User: The target is a beta-lactamase-inhibitor-like PepSY-like domain-containing protein from a Chitinophagaceae bacterium, possibly just one domain of it.

Target sequence: MTTPFISRFFGLLVSIALVSNSFAQENSIRNLQPVLTNGTYIKVYENIRSEFQKMFANAENVSWYTIDKNFLAKFSIDGLEKRALLNPKGKLIYEMSYGKEKHLPADIRKNVKRSYVEYAITSATLVEESNRSIWVINLEDEFGYAIVRVENNELEEVKKYLKVK

Starting binder, a 91-residue minibinder: MLIFADVIALKDEEGRVTNLNISLFKDKDGEIVPPVDKDYEVDIDDDIEEIKEEIKKILSEELGIKNVDIIEEIANEDGSSYLFQVFVLED

Backbone model:
């Protein structure tokens, strides 16, 4: 449902959520909304892009979306898929990087492979929030999966699963 | 075909959870393809277990993803959001 606003002095919210079941009205489904512009909204968006550029000067293929009052950037740096969530003041809420074994810092990669000898690293996700950096690493061998987490150079096994044939 | 998901839970000024943004990732031929993102409007208390239950419900009922485990939750500094990481065990 869109709420039409007129005037360059007011923000325009455009929100379309039409995949929902009308019987269950507590939840609605919608795709991310591209940033829409008007006079006032353009200034906020330009400031958000400026703060983003300071943080991610090498970003490629940047797409912008709104989630409620926040701004989500989808982008890549050197082929690494990334997301950044920024608040309306341009402060970074989360930065996420979705990688593979090759994106792990060498010491983390070596520690993981030493502890999980027969496992392949199938994904490596970095989450950064404030001054925390957390790697969540998915591993697989012939018989199962392992999920490990690395924060402050400490490796923790989160869980192991057996494969179901 | 291993799928994992990230879920951003956003709170309003009164602390209620109002949005669950779900990003779905697929591993295709050894590559993580760009995710498909969906945003769900909700009205949930700020209770980690209630939020997890709603995430699992949406994954199952709306997206057909039934065998999941929520493996990490990360609150942001000012408490306005959570990031959940979801491991997907699909057949």
């Amino acid at each position: 449902m869109t709420t039409p606003f007129i005037s360059r002095f007011f923000g325009l919210l455009v929100s379309i959520a039409l995949v929902s079941n009308s019987f269950a009205q507590e939840n609605s489904i919608r795709n991310l909304q591209p940033v829409l512009t008007n006079g006032t909204y353009i200034k906020v968006y330009e400031n958000i892009r400026s703060e983003f550029q300071k943080m991610f000067a090498n970003a490629e293929n940047v797409s912008w979306y709104t989630i409620d009052k926040n701004f989500l950037a989808k982008f890549s740096i050197d082929g690494l898929e990334k997301r950044a969530l920024l608040n309306p003041k341009g402060k970074l809420i989360y930065e996420m990087s979705y990688g593979k074994e090759k994106h792990l810092p060498a010491d983390i990669r070596k520690n993981v492979k030493r502890s999980y000898v027969e496992y392949a690293i199938t994904s490596a996700t970095l989450v950064e929030e404030s001054n925390r950096s957390i790697w969540v690493i998915n591993l697989e061998d012939e018989f199962g999966y392992a999920i490990v987490r690395v924060e402050n150079n400490e490796l923790e096994e989160v869980k192991k699963y057996l494969k179901v044939k | 075909m291993l799928i994992f998901a990230d879920v951003i839970a956003l709170k309003d000024e009164e602390g209620r959870v109002t949005n669950l943004n779900i990003s779905l990732f697929k591993d295709k031929d050894g590559e993580i393809v760009p995710p498909v993102d969906k945003d769900y409007e909700v009205d949930i208390d700020d209770d980690i277990e209630e939020i997890k239950e709603e995430i699992k419900k949406i994954l199952s009922e709306e997206l057909g993803i039934k065998n999941v485990d929520i493996i990490e939750e990360i609150a942001n500094e000012d408490g306005s959001s959570y990031l959940f990481q979801v491991f997907v065990l699909e057949d």

What is the site like?

Reply: It is mostly strands, mixing exposed hydrophobic target residues (I67, Y94, M96, Y98, V127, I147, Y161) with basic ones (R30, K74, R83, R149, K159). All structures and binding effects here are computed, not measured.

User: The first step substitutes Y40→V and N76→D in the binder. Y40 rests on target I29, while N76 meets target I93, Y94 and E129. What happens?

Reply: Predicted binding is far weaker, with no reliable placement of the binder. Aspartate may be repelled by target E129, and valine offers less surface, but the effects cannot be separated.

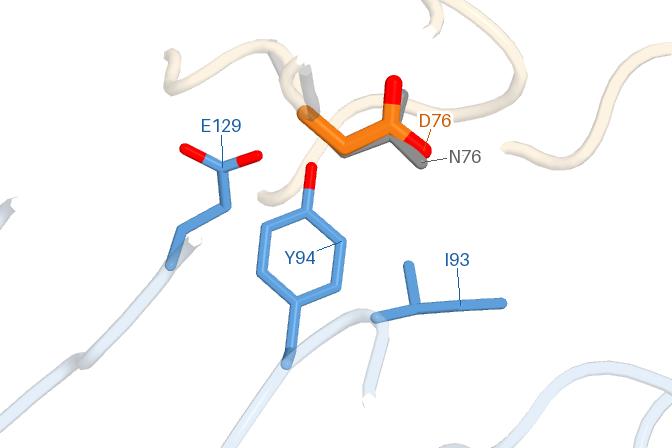
N76→D is overlaid on the earlier pose near target I93, Y94 and E129, with the old side chain gray, the new one orange and target residues blue. Dashes in these pictures mark polar contacts in a single prediction; some don't hold up in repeat predictions, and the text doesn't count them.

User: What about D27→E, E31→D and F87→E? D27 pairs with target K100, E31 grazes it, and F87 lies against target N138, Y145, I147 and Y161.

Reply: The predicted loss is large, and the pose is uncertain. Putting a charge on that largely hydrophobic patch is a plausible cause.

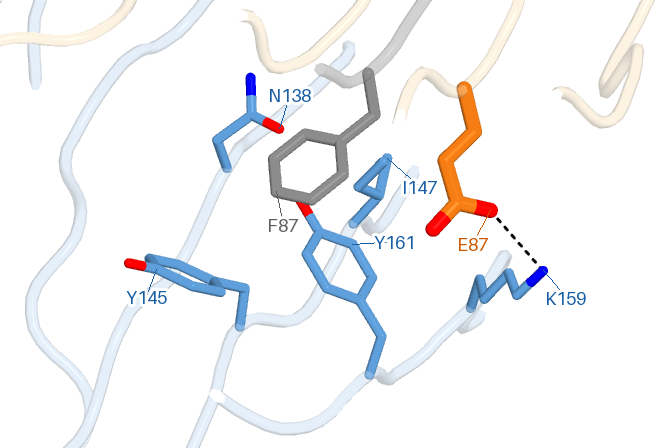
F87→E is shown with target N138, Y145, I147, K159 and Y161.

User: And E31→P with Y82→T? The old residues only brush target K100 and Y94, respectively.

Reply: This variant is predicted to bind much worse and has no dependable pose. Such faint contacts do not explain that. Proline in a strand, or losing the tyrosine, may disturb the binder's own fold.

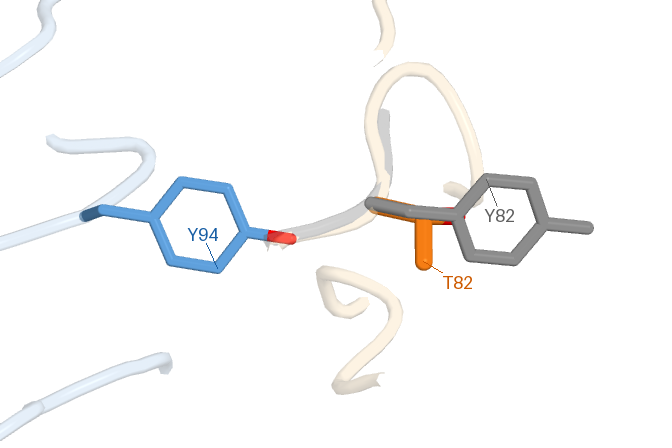
Y82→T is overlaid on the earlier pose beside target Y94.

User: Next come D6→E, E31→P and L89→Q. D6 hydrogen-bonds to target Y98, E31 skims target K100, and L89 leans on target Y161.

Reply: The set is predicted to be very damaging, leaving the binder's position unresolved. The proline is again suspect, as are a longer acid at Y98 and a polar group at Y161.

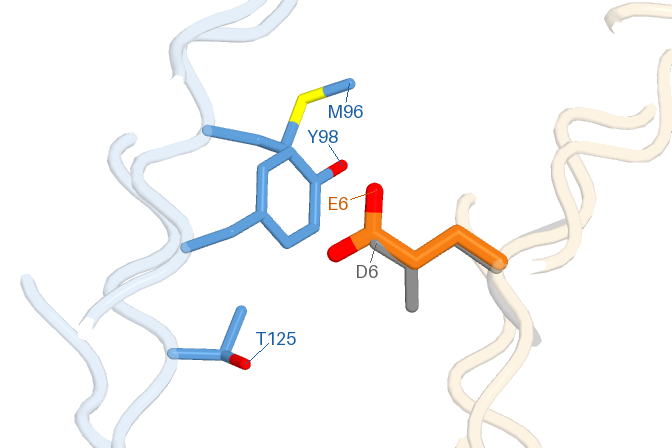
D6→E is overlaid on the earlier pose near target M96, Y98 and T125.

User: How do N21→L and L89→M fare? N21 sits against target I67, and L89 against target Y161.

Reply: The pair is predicted to bind better and becomes the current lead. L21 touches target L32 as well as I67, M89 stays on Y161, and binder I8 gains target Y94. Leucine probably suits those greasy neighbors better than an amide, though either substitution could contribute.

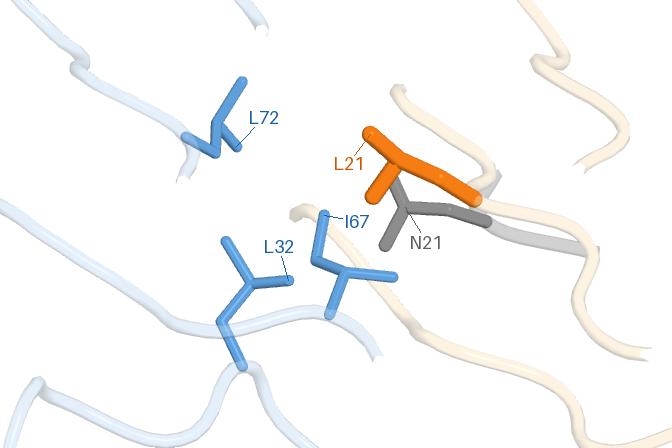
N21→L is shown with target L32, I67 and L72.

User: Now D37→F and M89→F. D37 touches target L32 and forms salt bridges with target K74 and R83, while M89 contacts target Y161.

Reply: The result is far inferior by the score, without a trustworthy pose. Phenylalanine cannot pair with the basic residues, and a rigid ring may also fit poorly at binder position 89.

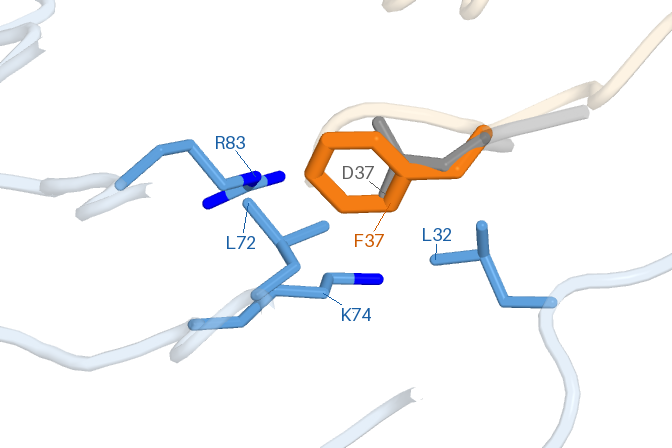
D37→F is overlaid on the earlier pose among target L32, L72, K74 and R83.

User: What of F4→Y and D69→I? F4 lies on target Y98, and D69 pairs with target K159 and hydrogen-bonds to target Y161.

Reply: Predicted binding is much weaker, and no convincing complex emerges. Isoleucine can make neither of D69's polar interactions, which may matter more than the added hydroxyl.

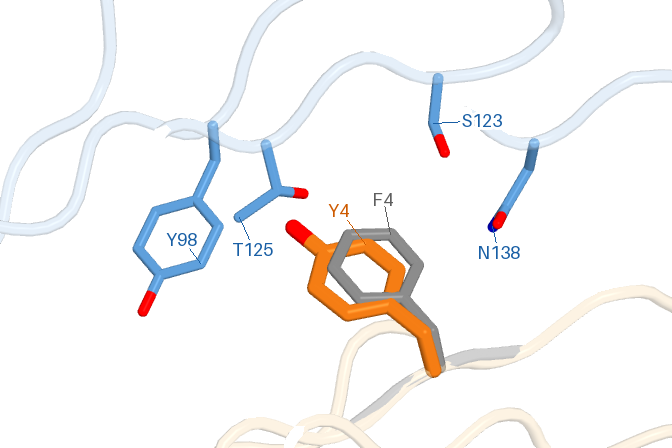
F4→Y is overlaid on the earlier pose near target Y98, S123, T125 and N138.

User: Consider E41→K, I74→F and L83→F. E41 has a backbone bond to target S28 and a salt bridge with target R30. I74 touches target V127 and I134, L83 touches target Y94, M96 and V127, and both bond to Y94 through the backbone.

Reply: They bring a predicted gain and are carried forward. F83 keeps the leucine's contacts. F74 adds packing with target Y94 and R132 but loses its backbone bond, and K41 only grazes target R30 and D68. Larger rings may cover the hydrophobic patch more fully, but no substitution can be credited alone.

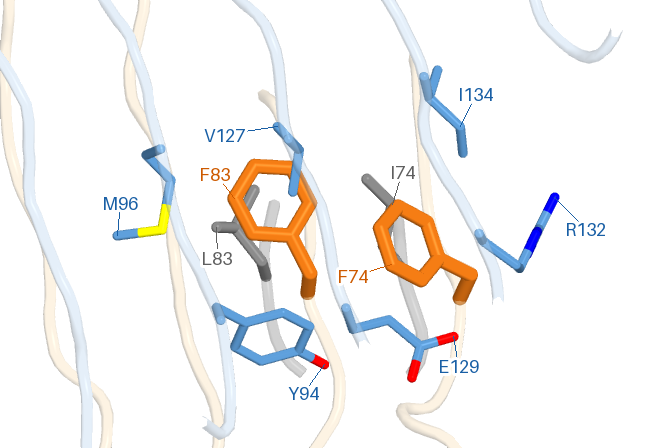
I74→F and L83→F are shown with target Y94, M96, V127, E129, R132 and I134.

User: Then F83→P and F87→D? F83 covers target Y94, M96 and V127, and F87 covers target Y145, I147 and Y161.

Reply: A large predicted loss follows, with no settled pose. Both rings disappear, proline may distort the strand, and position 87 again receives an acid that probably suits its surroundings poorly.

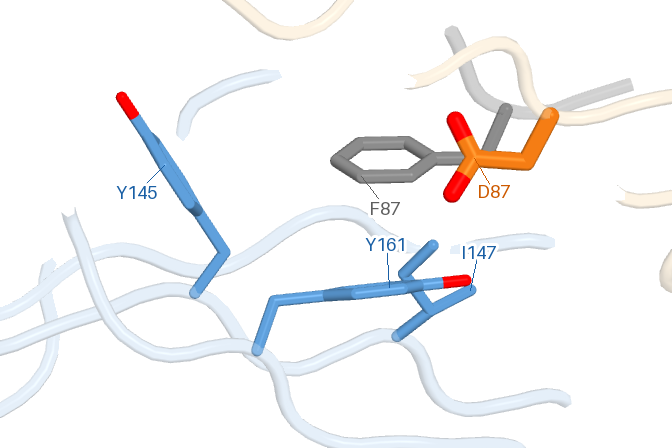
F87→D is overlaid on the earlier pose by target Y145, I147 and Y161.

User: How about E62→T and D78→Y? In the current lead, E62 has no consistent partner and D78 just reaches target K91.

Reply: That design is inferior by the score. Y78 settles against K91 and T62 brushes target E26, but the pose shifts and binder F87 loses target Y145. The shift may cost more than the new packing provides.

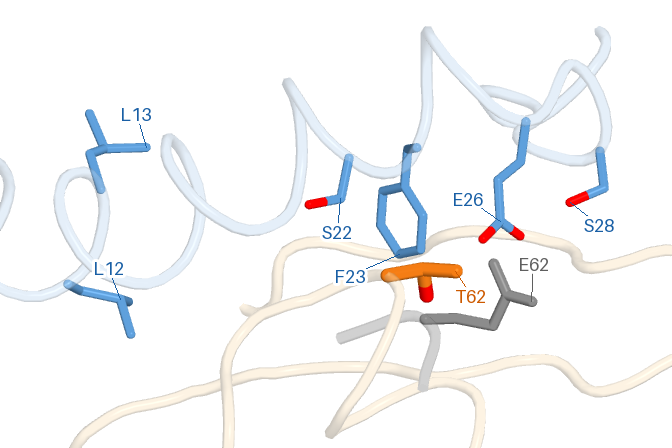
E62→T is shown with target L12, L13, S22, F23, E26 and S28.

User: And N19→F with Y40→H? N19 now touches target I67, and Y40 target R30.

Reply: These are predicted to be tolerated, scoring about the same, so the current lead stays. F19 lies on target D68 and H40 on target I29. The partners seem to be exchanged without net benefit, and tyrosine appears replaceable here.

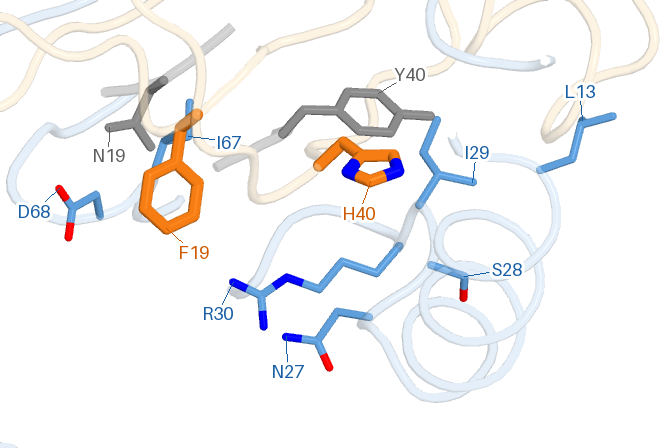
Y40→H and N19→F are shown with target L13, N27, S28, I29, R30, I67 and D68.

User: What do L21→Q, D37→S and Y82→L do? L21 contacts target I67, D37 bridges target K74 and R83, and Y82 grazes target Y94.

Reply: The variant is predicted to bind far worse and cannot be placed reliably. Losing the salt bridges is one likely cost, and returning an amide to position 21 may be another.

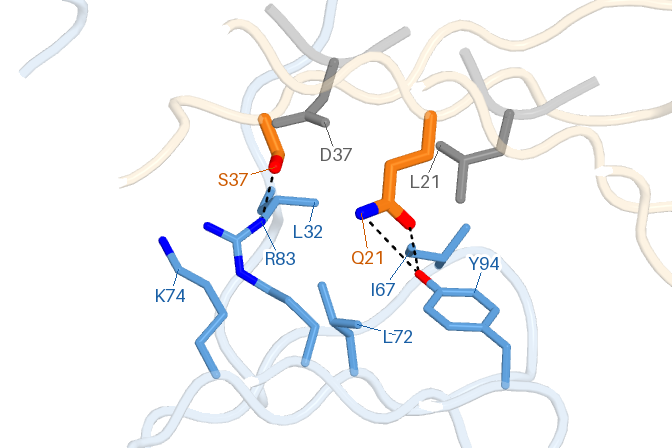
D37→S and L21→Q are shown with target L32, I67, L72, K74, R83 and Y94.

User: Suppose D37→S comes with A75→R instead. D37 has those same bridges, and A75 lightly touches target Y94 and E129.

Reply: This too is predicted to be very damaging, with the pose in doubt. Every replacement of D37 so far fares badly, suggesting its charge matters, although none comes alone.

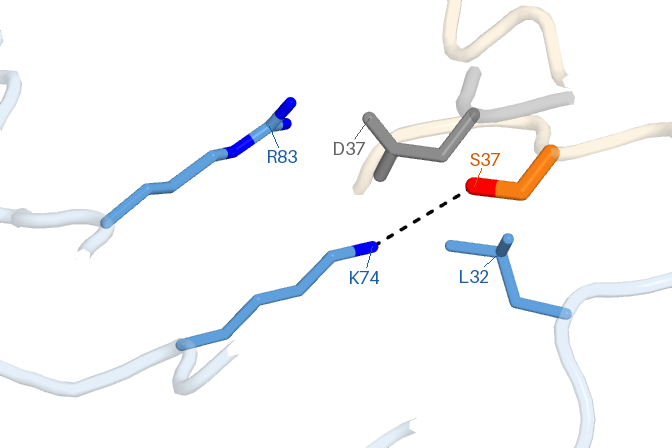
D37→S is shown with target L32, K74 and R83.

User: Next are E13→I and S23→E. E13 skims target K69, and S23 hydrogen-bonds to target R83.

Reply: Predicted binding is weaker. I13 finds no steady partner, and E23 forms a salt bridge with R83 while binder D37 loses its own. The acids may be competing for the arginine.

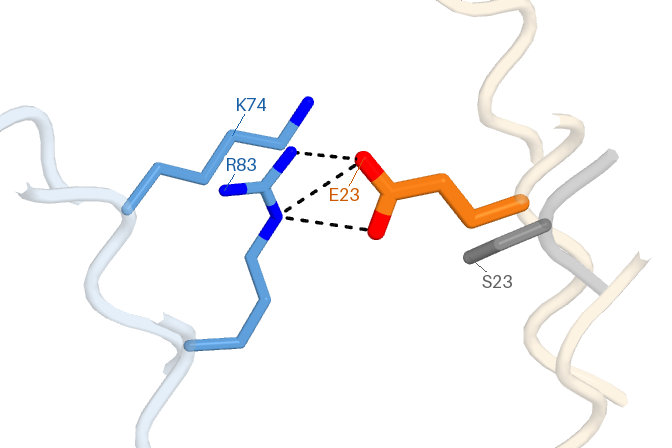
S23→E is shown with target K74 and R83.

User: What about F74→I and S81→A? F74 touches target Y94, V127, R132 and I134, and S81 bonds to Y94 through both backbone and side chain.

Reply: The pair is predicted to be advantageous and becomes the current lead. I74 regains its backbone bond to Y94, A81 keeps its own, and binder E72 gains target V136. Smaller side chains may let the backbones meet more neatly, so F74 need not explain the earlier gain.

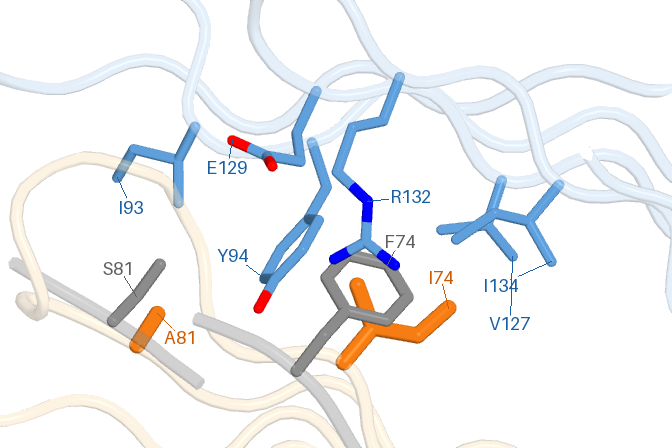
F74→I and S81→A are shown with target I93, Y94, V127, E129, R132 and I134.

User: And I8→V with E90→S? I8 spans target L85, Y94 and M96, while E90 brushes target Y145.

Reply: Here there is a predicted loss. V8 retains only Y94, S90 has no consistent contact, and binder E72 loses target V136. Valine is probably too short to span the patch.

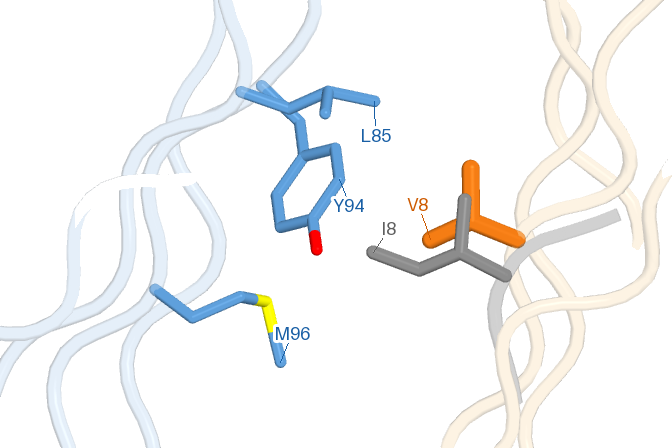
I8→V is shown with target L85, Y94 and M96.

User: How do D69→W, A81→K and Q85→L turn out? D69 bonds with target K159 and Y161, A81 sits on target Y94, and Q85 on target V136.

Reply: They are far inferior by the score and yield no credible pose. D69's salt bridge is again removed, and lysine may crowd Y94, but the blame cannot be divided.

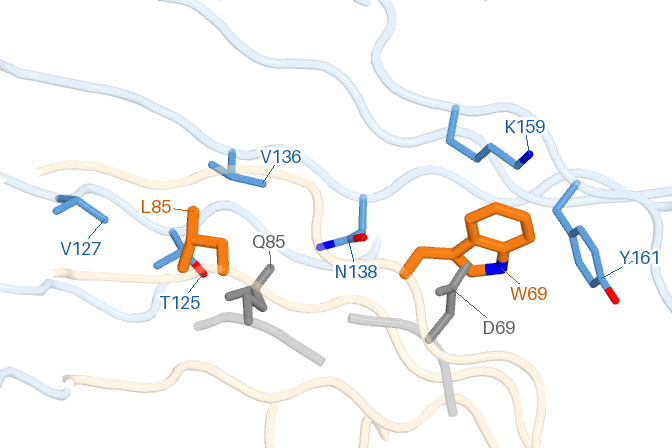
D69→W and Q85→L are shown with target T125, V127, V136, N138, K159 and Y161.

User: Which design is best overall?

Reply: It is the current lead, which carries N21→L, E41→K, S81→A, L83→F and L89→M. It is predicted to bind far better than the start, with a confidently modelled interface.

Final sequence: MLIFADVIALKDEEGRVTNLLISLFKDKDGEIVPPVDKDYKVDIDDDIEEIKEEIKKILSEELGIKNVDIIEEIANEDGSAYFFQVFVMED

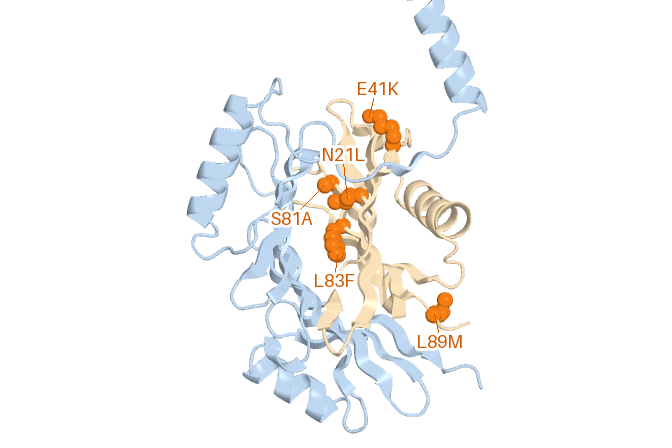
The final complex has the target in pale blue, the binder in pale orange and side chains differing from the start as orange spheres.

User: So what does this target want from a binder?

Reply: The predictions favor hydrophobic coverage, though the evidence comes from grouped substitutions. That means binder I8 and F83 around target Y94 and M96, L21 on target I67, F87 on target Y145, I147 and Y161, and M89 on target Y161. They also favor compact I74 and A81, with backbone bonds to target Y94, and acids facing the basic residues: binder D37 at target K74 and R83, and binder D69 at target K159.

They argue against removing those acids, adding a rival acid at binder position 23, placing a negative charge at 76 or 87, shortening I8, or putting proline into the binder's strands.